The starting design is an antibody Fv that sits across an acidic stretch of strands and loops on its target, a DUF2251 domain-containing protein from Bacteroidota. Every structure and outcome here comes from a model's prediction, not from an experiment.

Target, possibly one domain of the full protein: MKMYIYEEEIFYPGKDIFIDSTADNENAVVFEDNEETGYFYAVERSDGLEILDALHIYNVKNIVDKDKPSTLKILWSEDESIALLSINDYYHAHFDFKSKAGYCRTGFPENGSWAKVKERELTDDLLESISKK

Starting design: VH: EVQLVESGGGLVKPGGSLKLSCAASGFTFDLYAMSWVRQTPEKRLEWVAMIRRKGKSKYYPDSVKGRFTISRDNAKNTLYLQMSSLRSEDTAMYYCAREHGSRGFDYWGQGTLVTVSS VL: DIQMTQSPASQSASLGESVTITCLASQTVAKYLAWYQQKPGKSPQLLIYAASKRADGVPSRFSGSGSGTKFSFKISSLQAEDFVSYYCQQFLFHPLTFGGGTKLEIK

Predicted starting complex, target first:
């Protein structure tokens, strides 16, 4: 499955950032660094901003070299059912809007109200299965 | 260089119809949501239509819903606004605007003037 | 519909001074807030998005802050070209709505 870059931005971990990406079918995600924590959200925007699922990406205090710029990308599948988060060309998180599933490298938090999977870890095998669809 | 060039404005009687065009160049058109925004003679800015990048989702305020239709031809890099049942309140400068990744409008055309007068 | 109440409607100031413009949203718009500059006879130009992020090429004397319902836009060390009109805009809810504008005039 081919992924398309919808958003690309230079940022510094620990510096406040809020990046929305809303696809044509209204599936939407947000990356936020709130100066303490980096999160990737699946959101519903039809009646305000409702967070459907939240994936932990990093704690700012654990980031090495946060004075160096990072490149953030948000990618979508052609049918806009899958969103991927990339930082410095490394995939950190993935939402599948058809299956209502979210995965991240930390696997945290274990449960989401929207996402019905208990095992939240994003693995390279999972990423490979997406690219072969 | 990003360019947006509107055309099709003019003088029209109440109840009439008009079709605006916006020619886009200097960027990959089908990667961006596009809007029409009008500025009234009182200098108020009003959003009047939006179409997402693939043309599947379209949005309108109640003031124009049912009278205006936004469309795009991604093969021709052109945005359109079909206006019908025009009223004097529709008199404005109409701008074509490109959305900056769902964060606001980062490029605007020069505008095309629509005057609705008997 | 979300009302954006922008104040003041007009403001006089001198070169080198600082000014602050405020927008109040009738309900939370999170950080979905942009600021535009409009010079006479020209179309609007984006200055600030996501409440606080400067668009490319925008000088650092322009800044924005706020979240939710209250937003501020500040111009530090006013230059001659800054005495024009400014608008805020929310883009969380449809219909998208703009503030009423602020005309900045030189004393």
């Amino acid at each position: 499955m081919k992924m398309y870059i919808y958003e690309e931005e230079i940022f510094y971990p620990g510096k406040d950032i809020f990046i929305d990406s809303t696809a044509d079918n209204e599936n939407a995600v947000v990356f936020e660094d709130n100066e303490e924590t980096g999160y990737f959200y699946a959101v519903e925007r039809s009646d305000g901003l409702e967070i459907l699922d939240a994936l932990h990406i990093y704690n700012v205090k654990n980031i090495v070299d946060k004075d160096k710029p990072s490149t953030l990308k948000i990618l979508w599948s052609e049918d806009e059912s899958i969103a991927l988060l990339s930082i410095n060309d490394y995939y950190h998180a993935h939402f599948d809007f058809k299956s209502k599933a979210g995965y991240c490298r930390t696997g945290f938090p274990e449960n989401g109200s929207w996402a019905k999977v208990k095992e939240r870890e994003l693995t390279d095998d999972l990423l490979e299965s997406i690219s072969k669809k | 260089e990003v360019q947006l060039v509107e055309s099709g404005g003019g003088l029209v009687k109440p109840g009439g119809s008009l079709k605006l065009s916006c020619a886009a160049s200097g960027f990959t058109f089908d990667l961006y949501a596009m809007s029409w925004v009008r500025q009234t003679p009182e200098k108020r800015l009003e959003w009047v239509a939006m179409i997402r990048r693939k043309g599947k989702s379209k949005y309108y305020p109640d003031s124009v819903k049912g009278r205006f239709t936004i469309s795009r031809d991604n093969a021709k890099n052109t945005l359109y606004l079909q206006m019908s049942s025009l009223r004097s309140e529709d008199t404005a400068m109409y701008y074509c605007a490109r959305e900056h990744g769902s964060r606001g409008f980062d490029y605007w055309g020069q505008g095309t003037l629509v005057t609705v007068s008997s | 519909d979300i009302q954006m109440t922008q104040s003041p409607a007009s403001q006089s100031a001198s070169l080198g001074e600082s000014v602050t413009i405020t927008c109040l949203a009738s309900q939370t718009v999170a950080k979905y807030l942009a600021w535009y500059q409009q010079k006479p006879g020209k179309s609007p130009q984006l200055l600030i998005y996501a409440a606080s992020k400067r668009a490319d090429g925008v000088p650092s004397r322009f800044s924005g802050s706020g979240s939710g319902t209250k937003f501020s836009f500040k111009i530090s060390s006013l230059q001659a070209e800054d005495f024009v009109s400014y608008y805020c805009q929310q883009f969380l809810f449809h219909p998208l709505t703009f503030g009423g504008g602020t005309k900045l005039e030189i004393k």

Binder residues are marked HC (heavy chain) or LC (light chain), and unmarked residues belong to the target. Numbering runs sequentially along each chain, without an antibody scheme.

CDR-H2 gathers around Asp24, with salt bridges from HC Arg52 to Glu26 and from HC Lys54 to Glu80. In CDR-H3, HC Arg103 pairs with Glu7 and Glu9. LC Tyr32 lies against Phe18, Arg45 and Leu49 and hydrogen-bonds to Asp20, while CDR-L3 rests on the loop from Arg45 to Leu49. Each round alters the best design so far, called the reference, and is compared with it.

Round 1 puts arginine in place of HC His100 and leucine in place of LC Phe93. Interaction with the target is predicted to be favoured. The histidine had no steady contact, whereas arginine forms a salt bridge with Glu7 and a hydrogen bond to the Tyr6 backbone. Leucine covers Asp47 and Gly48 just as phenylalanine did. CDR-H3 looks the likelier source of the gain, though the changes are not tested apart. Both carry forward.

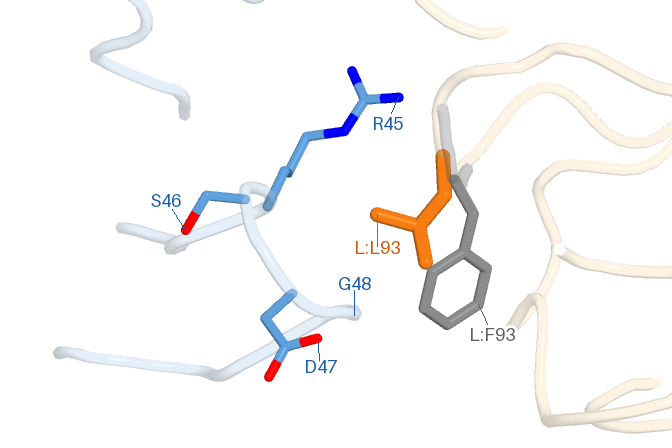
Leucine (orange) in place of LC Phe93 (gray), with target residues Arg45 to Gly48 in blue. These views use one predicted model apiece and draw its polar contacts as dashes; only those that persist from model to model count as bonds in the text.

Round 2 tries arginine in place of HC Asp30 and asparagine in place of both HC Arg53 and HC Arg103. Predicted affinity is higher than the reference's. HC Arg30 only grazes Tyr4, but removes a negative charge near an acidic target. HC Asn53 trades packing on Tyr6 for hydrogen bonds to Tyr6, Glu80 and the Asp24 backbone. HC Asn103 gives up a salt bridge with Glu9 and bonds to the Phe18 backbone, while HC Arg100 shifts from Glu7 to Glu9. Short, neutral amides can apparently serve well even among acids. All three changes are kept.

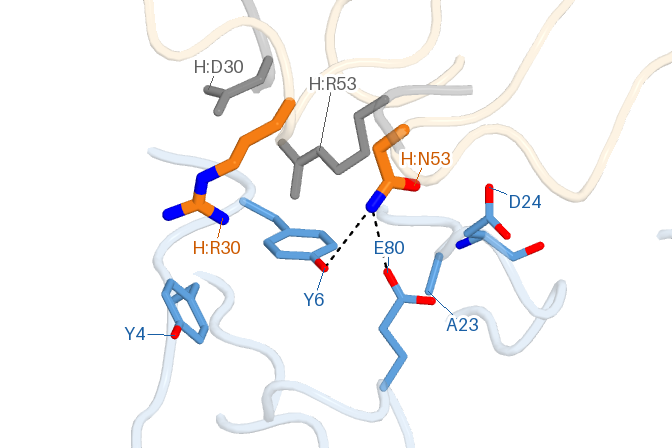
Asparagine in place of HC Arg53 and arginine in place of HC Asp30, near Tyr4, Tyr6, Asp24 and Glu80.

Round 3 introduces arginine in place of HC Lys54, histidine in place of HC Ser57 and lysine in place of HC Tyr59. This sharply lowers predicted affinity. The old CDR-H2 residues hydrogen-bonded to Glu26 and the backbones of Asp24 and Glu78. The variant cannot be placed reliably, so its contacts are unknown, but extra positive charge seems a poor substitute for that network.

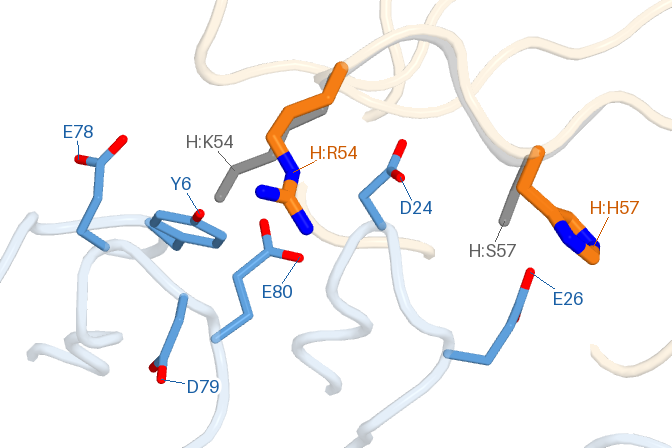
Arginine in place of HC Lys54 and histidine in place of HC Ser57, laid onto the earlier pose near Asp24, Glu26 and Glu80.

Round 4 uses arginine in place of HC Asn103 and asparagine in place of LC Lys53. The variant is expected to bind worse. Arginine recovers its salt bridge with Glu9 at the cost of the bond to Phe18. In CDR-L2, lysine reached the Ile10 backbone and leaned on Ile17, while the shorter asparagine only skims the surface. Lost reach may matter more than the added salt bridge. The reference stands.

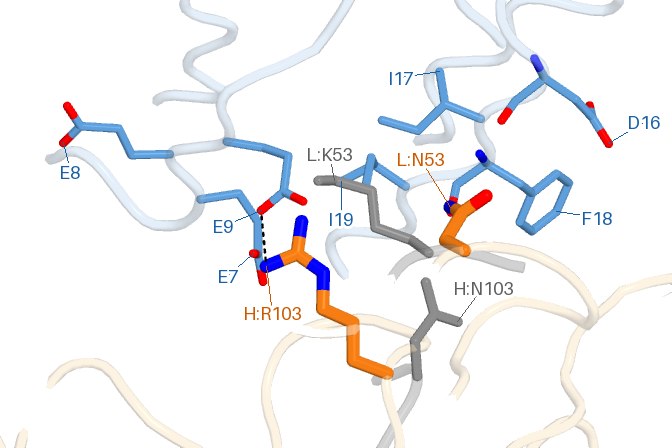
Asparagine in place of LC Lys53 and arginine in place of HC Asn103, near Glu9, Ile17 and Phe18.

Round 5 brings valine in place of HC Ser57, arginine in place of LC Lys31 and glutamate in place of LC Leu93. What this does, in the model, is greatly reduce binding. Valine lacks the hydroxyl that bonded to Glu26 and the Asp24 backbone. Glutamate finds the Gly48 backbone but sets its negative charge beside Asp47. Either could hurt, while arginine simply repeats lysine's contacts with Asp16 and Phe18.

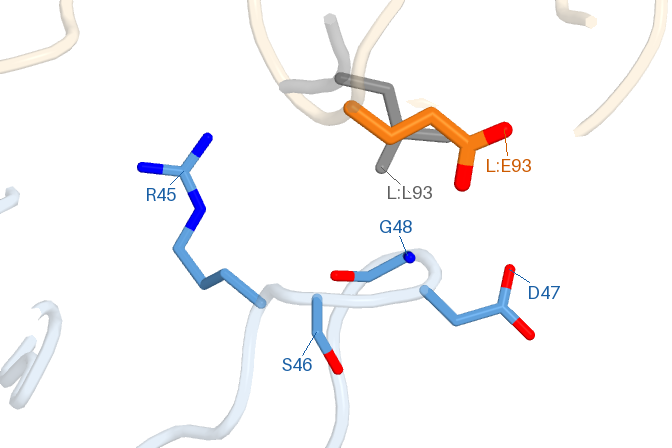
Glutamate in place of LC Leu93, beside Asp47 and Gly48.

Round 6 puts isoleucine in place of LC Ala30, asparagine in place of LC Tyr32 and tyrosine in place of LC Leu93. Computed affinity goes down steeply, and no dependable pose emerges. The alanine hardly met Leu49, and the leucine rested on Asp47 and Gly48. LC Tyr32 had the most to lose, since asparagine cannot match its broad ring against Phe18, Arg45 and Leu49, but its role is not isolated.

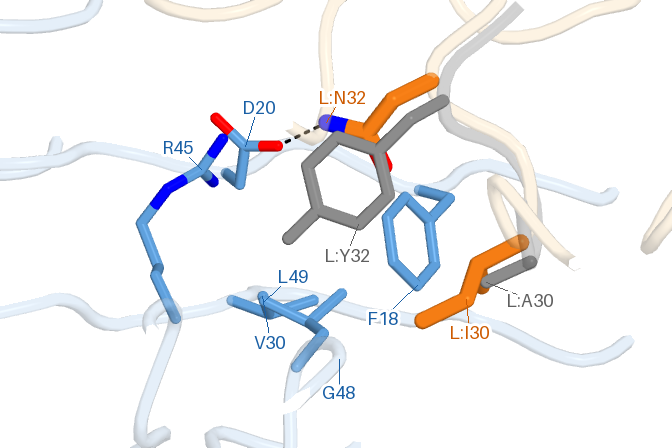
Asparagine in place of LC Tyr32 and isoleucine in place of LC Ala30, near Phe18, Asp20, Arg45 and Leu49.

Round 7 tests leucine in place of HC Arg52 and threonine in place of HC Arg100. Interaction is predicted to be strongly disfavoured. The arginines paired with Glu26 and Glu9 respectively, and neither replacement can form a salt bridge. That is a plausible cause, although the new arrangement is too uncertain to inspect.

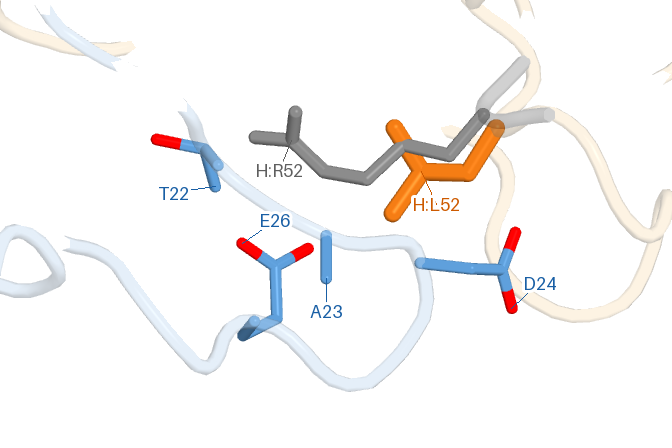
Leucine in place of HC Arg52, laid onto the earlier pose beside Thr22, Asp24 and Glu26.

Round 8 has glutamine in place of HC Arg52 and serine in place of HC Asn103. Against the reference, predicted affinity is far lower. Again the model settles on no trustworthy pose. Glutamine is polar but has no charge to offer Glu26, and serine may be too short to reach the Phe18 backbone as asparagine did. The round 2 design remains the reference.

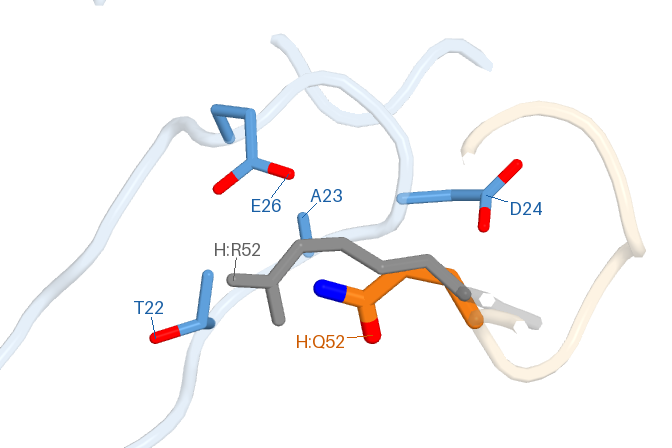
Glutamine in place of HC Arg52, with Thr22, Ala23, Asp24 and Glu26.

Round 9 introduces histidine in place of HC Gly101 and glutamine in place of LC Lys53. This raises predicted affinity. Glycine offered only a backbone hydrogen bond to Glu7, whereas histidine bonds to Glu7 and Glu9 and settles against Glu7 and Ile19. A polar ring seems well suited to this mix of acids and hydrocarbon. Glutamine stays on Ile17 and bonds to the backbone of Phe18 instead of Ile10. The pair comes out ahead even though HC Asn103 loses its own bond to Phe18 and LC Asp56 ends up near the like-charged Glu9. Both changes join the reference.

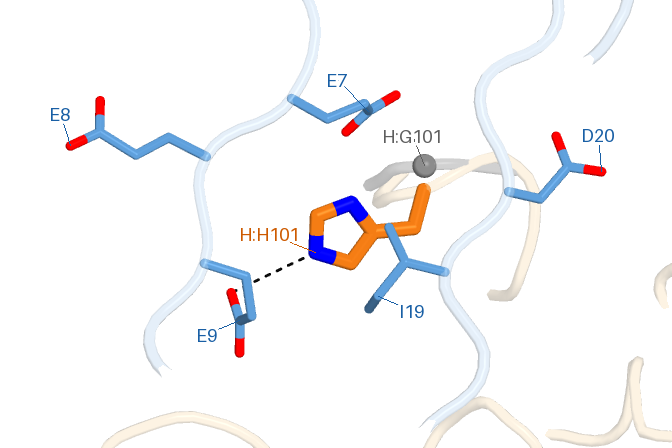
Histidine in place of HC Gly101, near Glu7, Glu9 and Ile19.

Round 10 tries arginine in place of HC Gly55, isoleucine in place of LC Ser52 and phenylalanine in place of LC Leu92. The predicted effect is to reduce binding a great deal. Phenylalanine keeps leucine's contacts, and isoleucine sits more fully on Asp16. Arginine engages Asn25, but glycine's backbone bond to Asp24 disappears, as do the bonds from HC Asn53 and HC Ser57 to that residue. Perhaps CDR-H2 needs glycine's backbone freedom to make this turn.

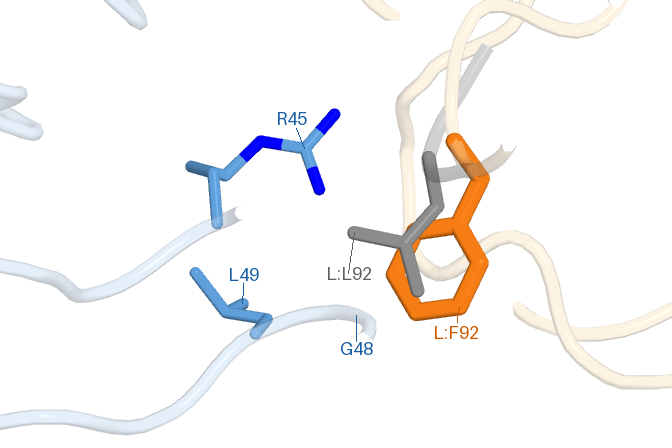
Phenylalanine in place of LC Leu92, with Arg45, Gly48 and Leu49.

Round 11 puts tyrosine in place of HC Ser102, proline in place of LC Ala30 and alanine in place of LC Ser52. Modelled affinity drops sharply. Tyrosine lies against Thr22 and Arg45 but gives up serine's hydrogen bond to Asp20. Proline meets Leu49, and alanine makes no lasting contact. Over in CDR-H2, HC Asn53 loses its bonds to Asp24 and Glu80, suggesting that added bulk shifts how the binder sits.

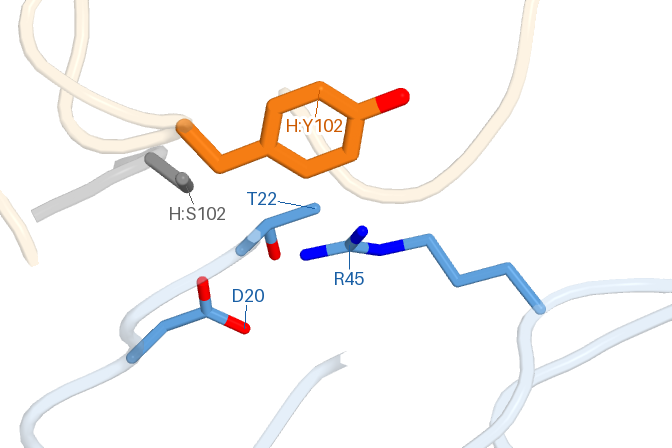
Tyrosine in place of HC Ser102, near Asp20, Thr22 and Arg45.

Round 12 uses tyrosine in place of both HC Arg52 and LC Leu93, with phenylalanine in place of LC His94. Interaction is expected to be heavily disfavoured. The histidine had no stable contact, the leucine covered Asp47 and Gly48, and the new rings cannot be located with confidence. As in rounds 7 and 8, losing the salt bridge to Glu26 is a reasonable suspect.

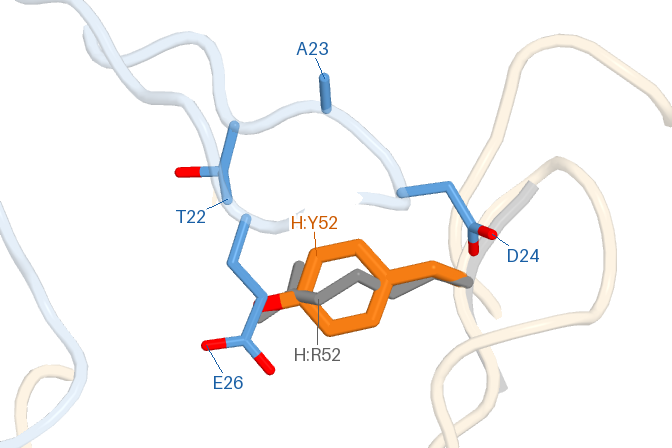
Tyrosine in place of HC Arg52, beside Thr22, Asp24 and Glu26.

Round 13 brings glutamate in place of HC Leu31 and leucine in place of HC Asn53. Computed affinity is much lower than the reference's. Glutamate abandons the packing on Tyr6 and adds negative charge. Leucine bonds to Asp24 through its backbone, but its side chain cannot replace the amide's bonds to Asp24 and Glu80. Neighbouring HC Lys54 also lets go of Glu78 and Glu80, so the damage appears to spread along the loop.

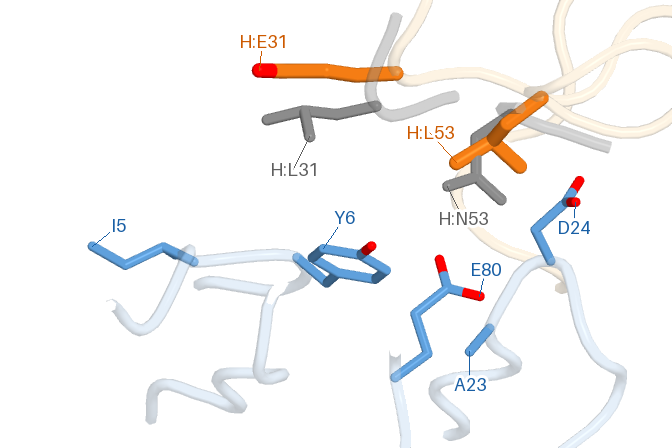
Leucine in place of HC Asn53 and glutamate in place of HC Leu31, near Tyr6, Asp24 and Glu80.

Round 14 introduces leucine in place of HC Gly55, glutamine in place of LC Tyr49 and threonine in place of LC Leu93. This lowers predicted affinity. Glycine's bond to Asp24 is lost again. The framework tyrosine bonded to Glu9 and covered Ile19, and glutamine holds neither. Threonine merely brushes the loop that leucine rested on. Contact thins at every changed site, so the cost may be shared.

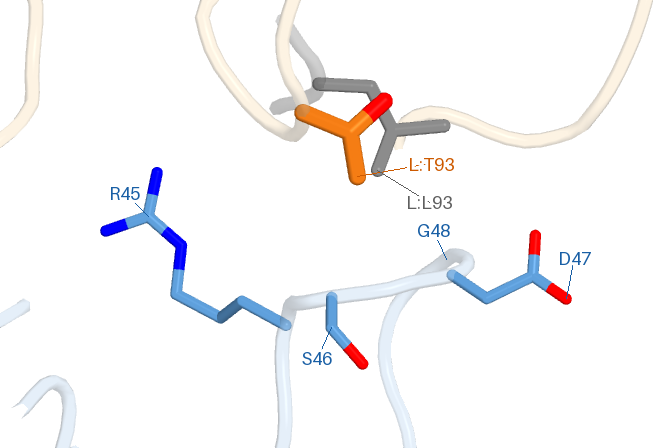
Threonine in place of LC Leu93, alongside Arg45 to Gly48.

Round 15 tests histidine in place of LC Tyr32 and methionine in place of LC Leu93. The variant is predicted to bind far worse, with no reliable pose to show why. Methionine could plausibly cover Asp47 and Gly48 as leucine did. Histidine, though aromatic, may be too small to span Phe18 and Leu49 while reaching Asp20.

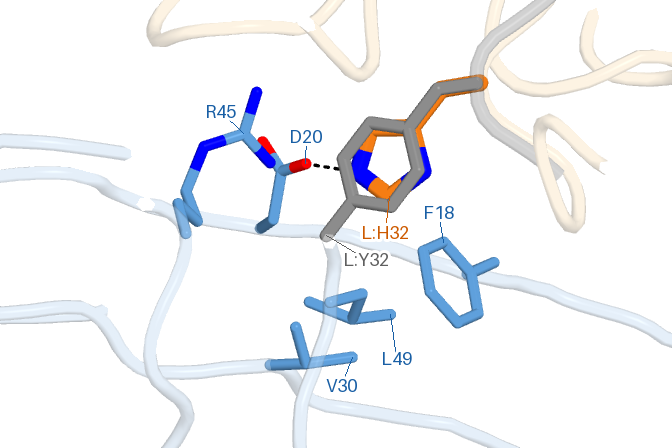
Histidine in place of LC Tyr32, with Phe18, Asp20, Arg45 and Leu49.

Round 16 puts isoleucine in place of HC Asn53 and proline in place of HC His101. What this does is cut predicted binding severely. Isoleucine leans on Tyr6 and makes a backbone bond to Asp24, but offers Glu80 no hydrogen bond. Proline still touches Glu7, yet has no donor for it or for Glu9. Hydrocarbon seems to serve poorly where these acids had polar partners. Neither change is kept.

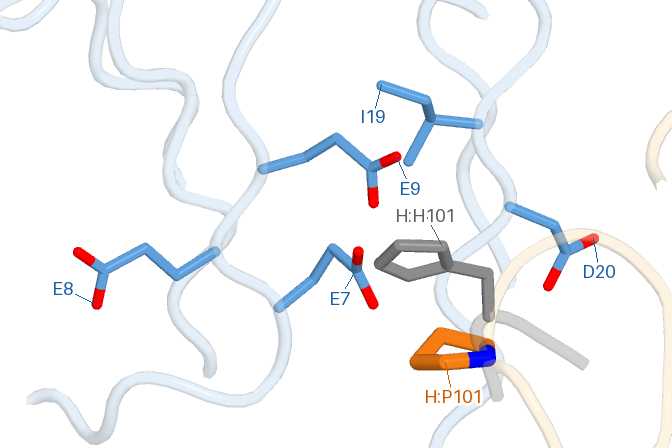
Proline in place of HC His101, near Glu7, Glu9 and Ile19.

The best design overall is the one from round 9, which has a confidently modelled interface and is predicted to bind far better than the start. It carries HC Arg30, HC Asn53, HC Arg100, HC His101, HC Asn103, LC Gln53 and LC Leu93.

Final design: VH: EVQLVESGGGLVKPGGSLKLSCAASGFTFRLYAMSWVRQTPEKRLEWVAMIRNKGKSKYYPDSVKGRFTISRDNAKNTLYLQMSSLRSEDTAMYYCARERHSNGFDYWGQGTLVTVSS VL: DIQMTQSPASQSASLGESVTITCLASQTVAKYLAWYQQKPGKSPQLLIYAASQRADGVPSRFSGSGSGTKFSFKISSLQAEDFVSYYCQQFLLHPLTFGGGTKLEIK

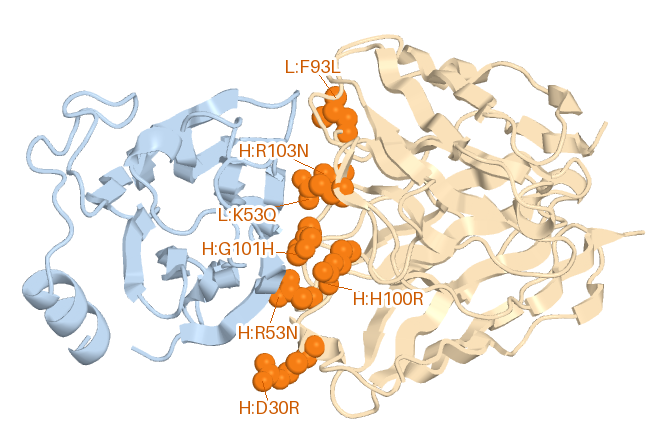
The final complex, with the target pale blue, the binder pale orange and side chains that differ from the start as orange spheres.

Because every round combines changes, lessons about single positions remain inferences. Around Asp24, Glu26 and Glu80, the predictions favour a closely fitted polar CDR-H2: a positive charge at HC Arg52, an amide at HC Asn53, a flexible HC Gly55 and a small hydroxyl at HC Ser57, supported by HC Lys54 and HC Tyr59. Facing Glu7, Glu9 and Asp20, they favour the hydrogen-bond donors HC Arg100, HC His101 and a compact HC Ser102.

On the light chain, they favour rings that both pack and hydrogen-bond, at LC Tyr32 and LC Tyr49, a polar side chain long enough to reach the target's backbone at LC Gln53, and moderate hydrophobic bulk at LC Leu93. They discourage an acid beside Asp47, extra bulk at HC Gly55 or HC Ser102, and nonpolar replacements for the residues that bond to the target's acids. Even on this acidic surface, adding positive charge is not enough: the favoured designs combine well-placed charges with an intact hydrogen-bond network.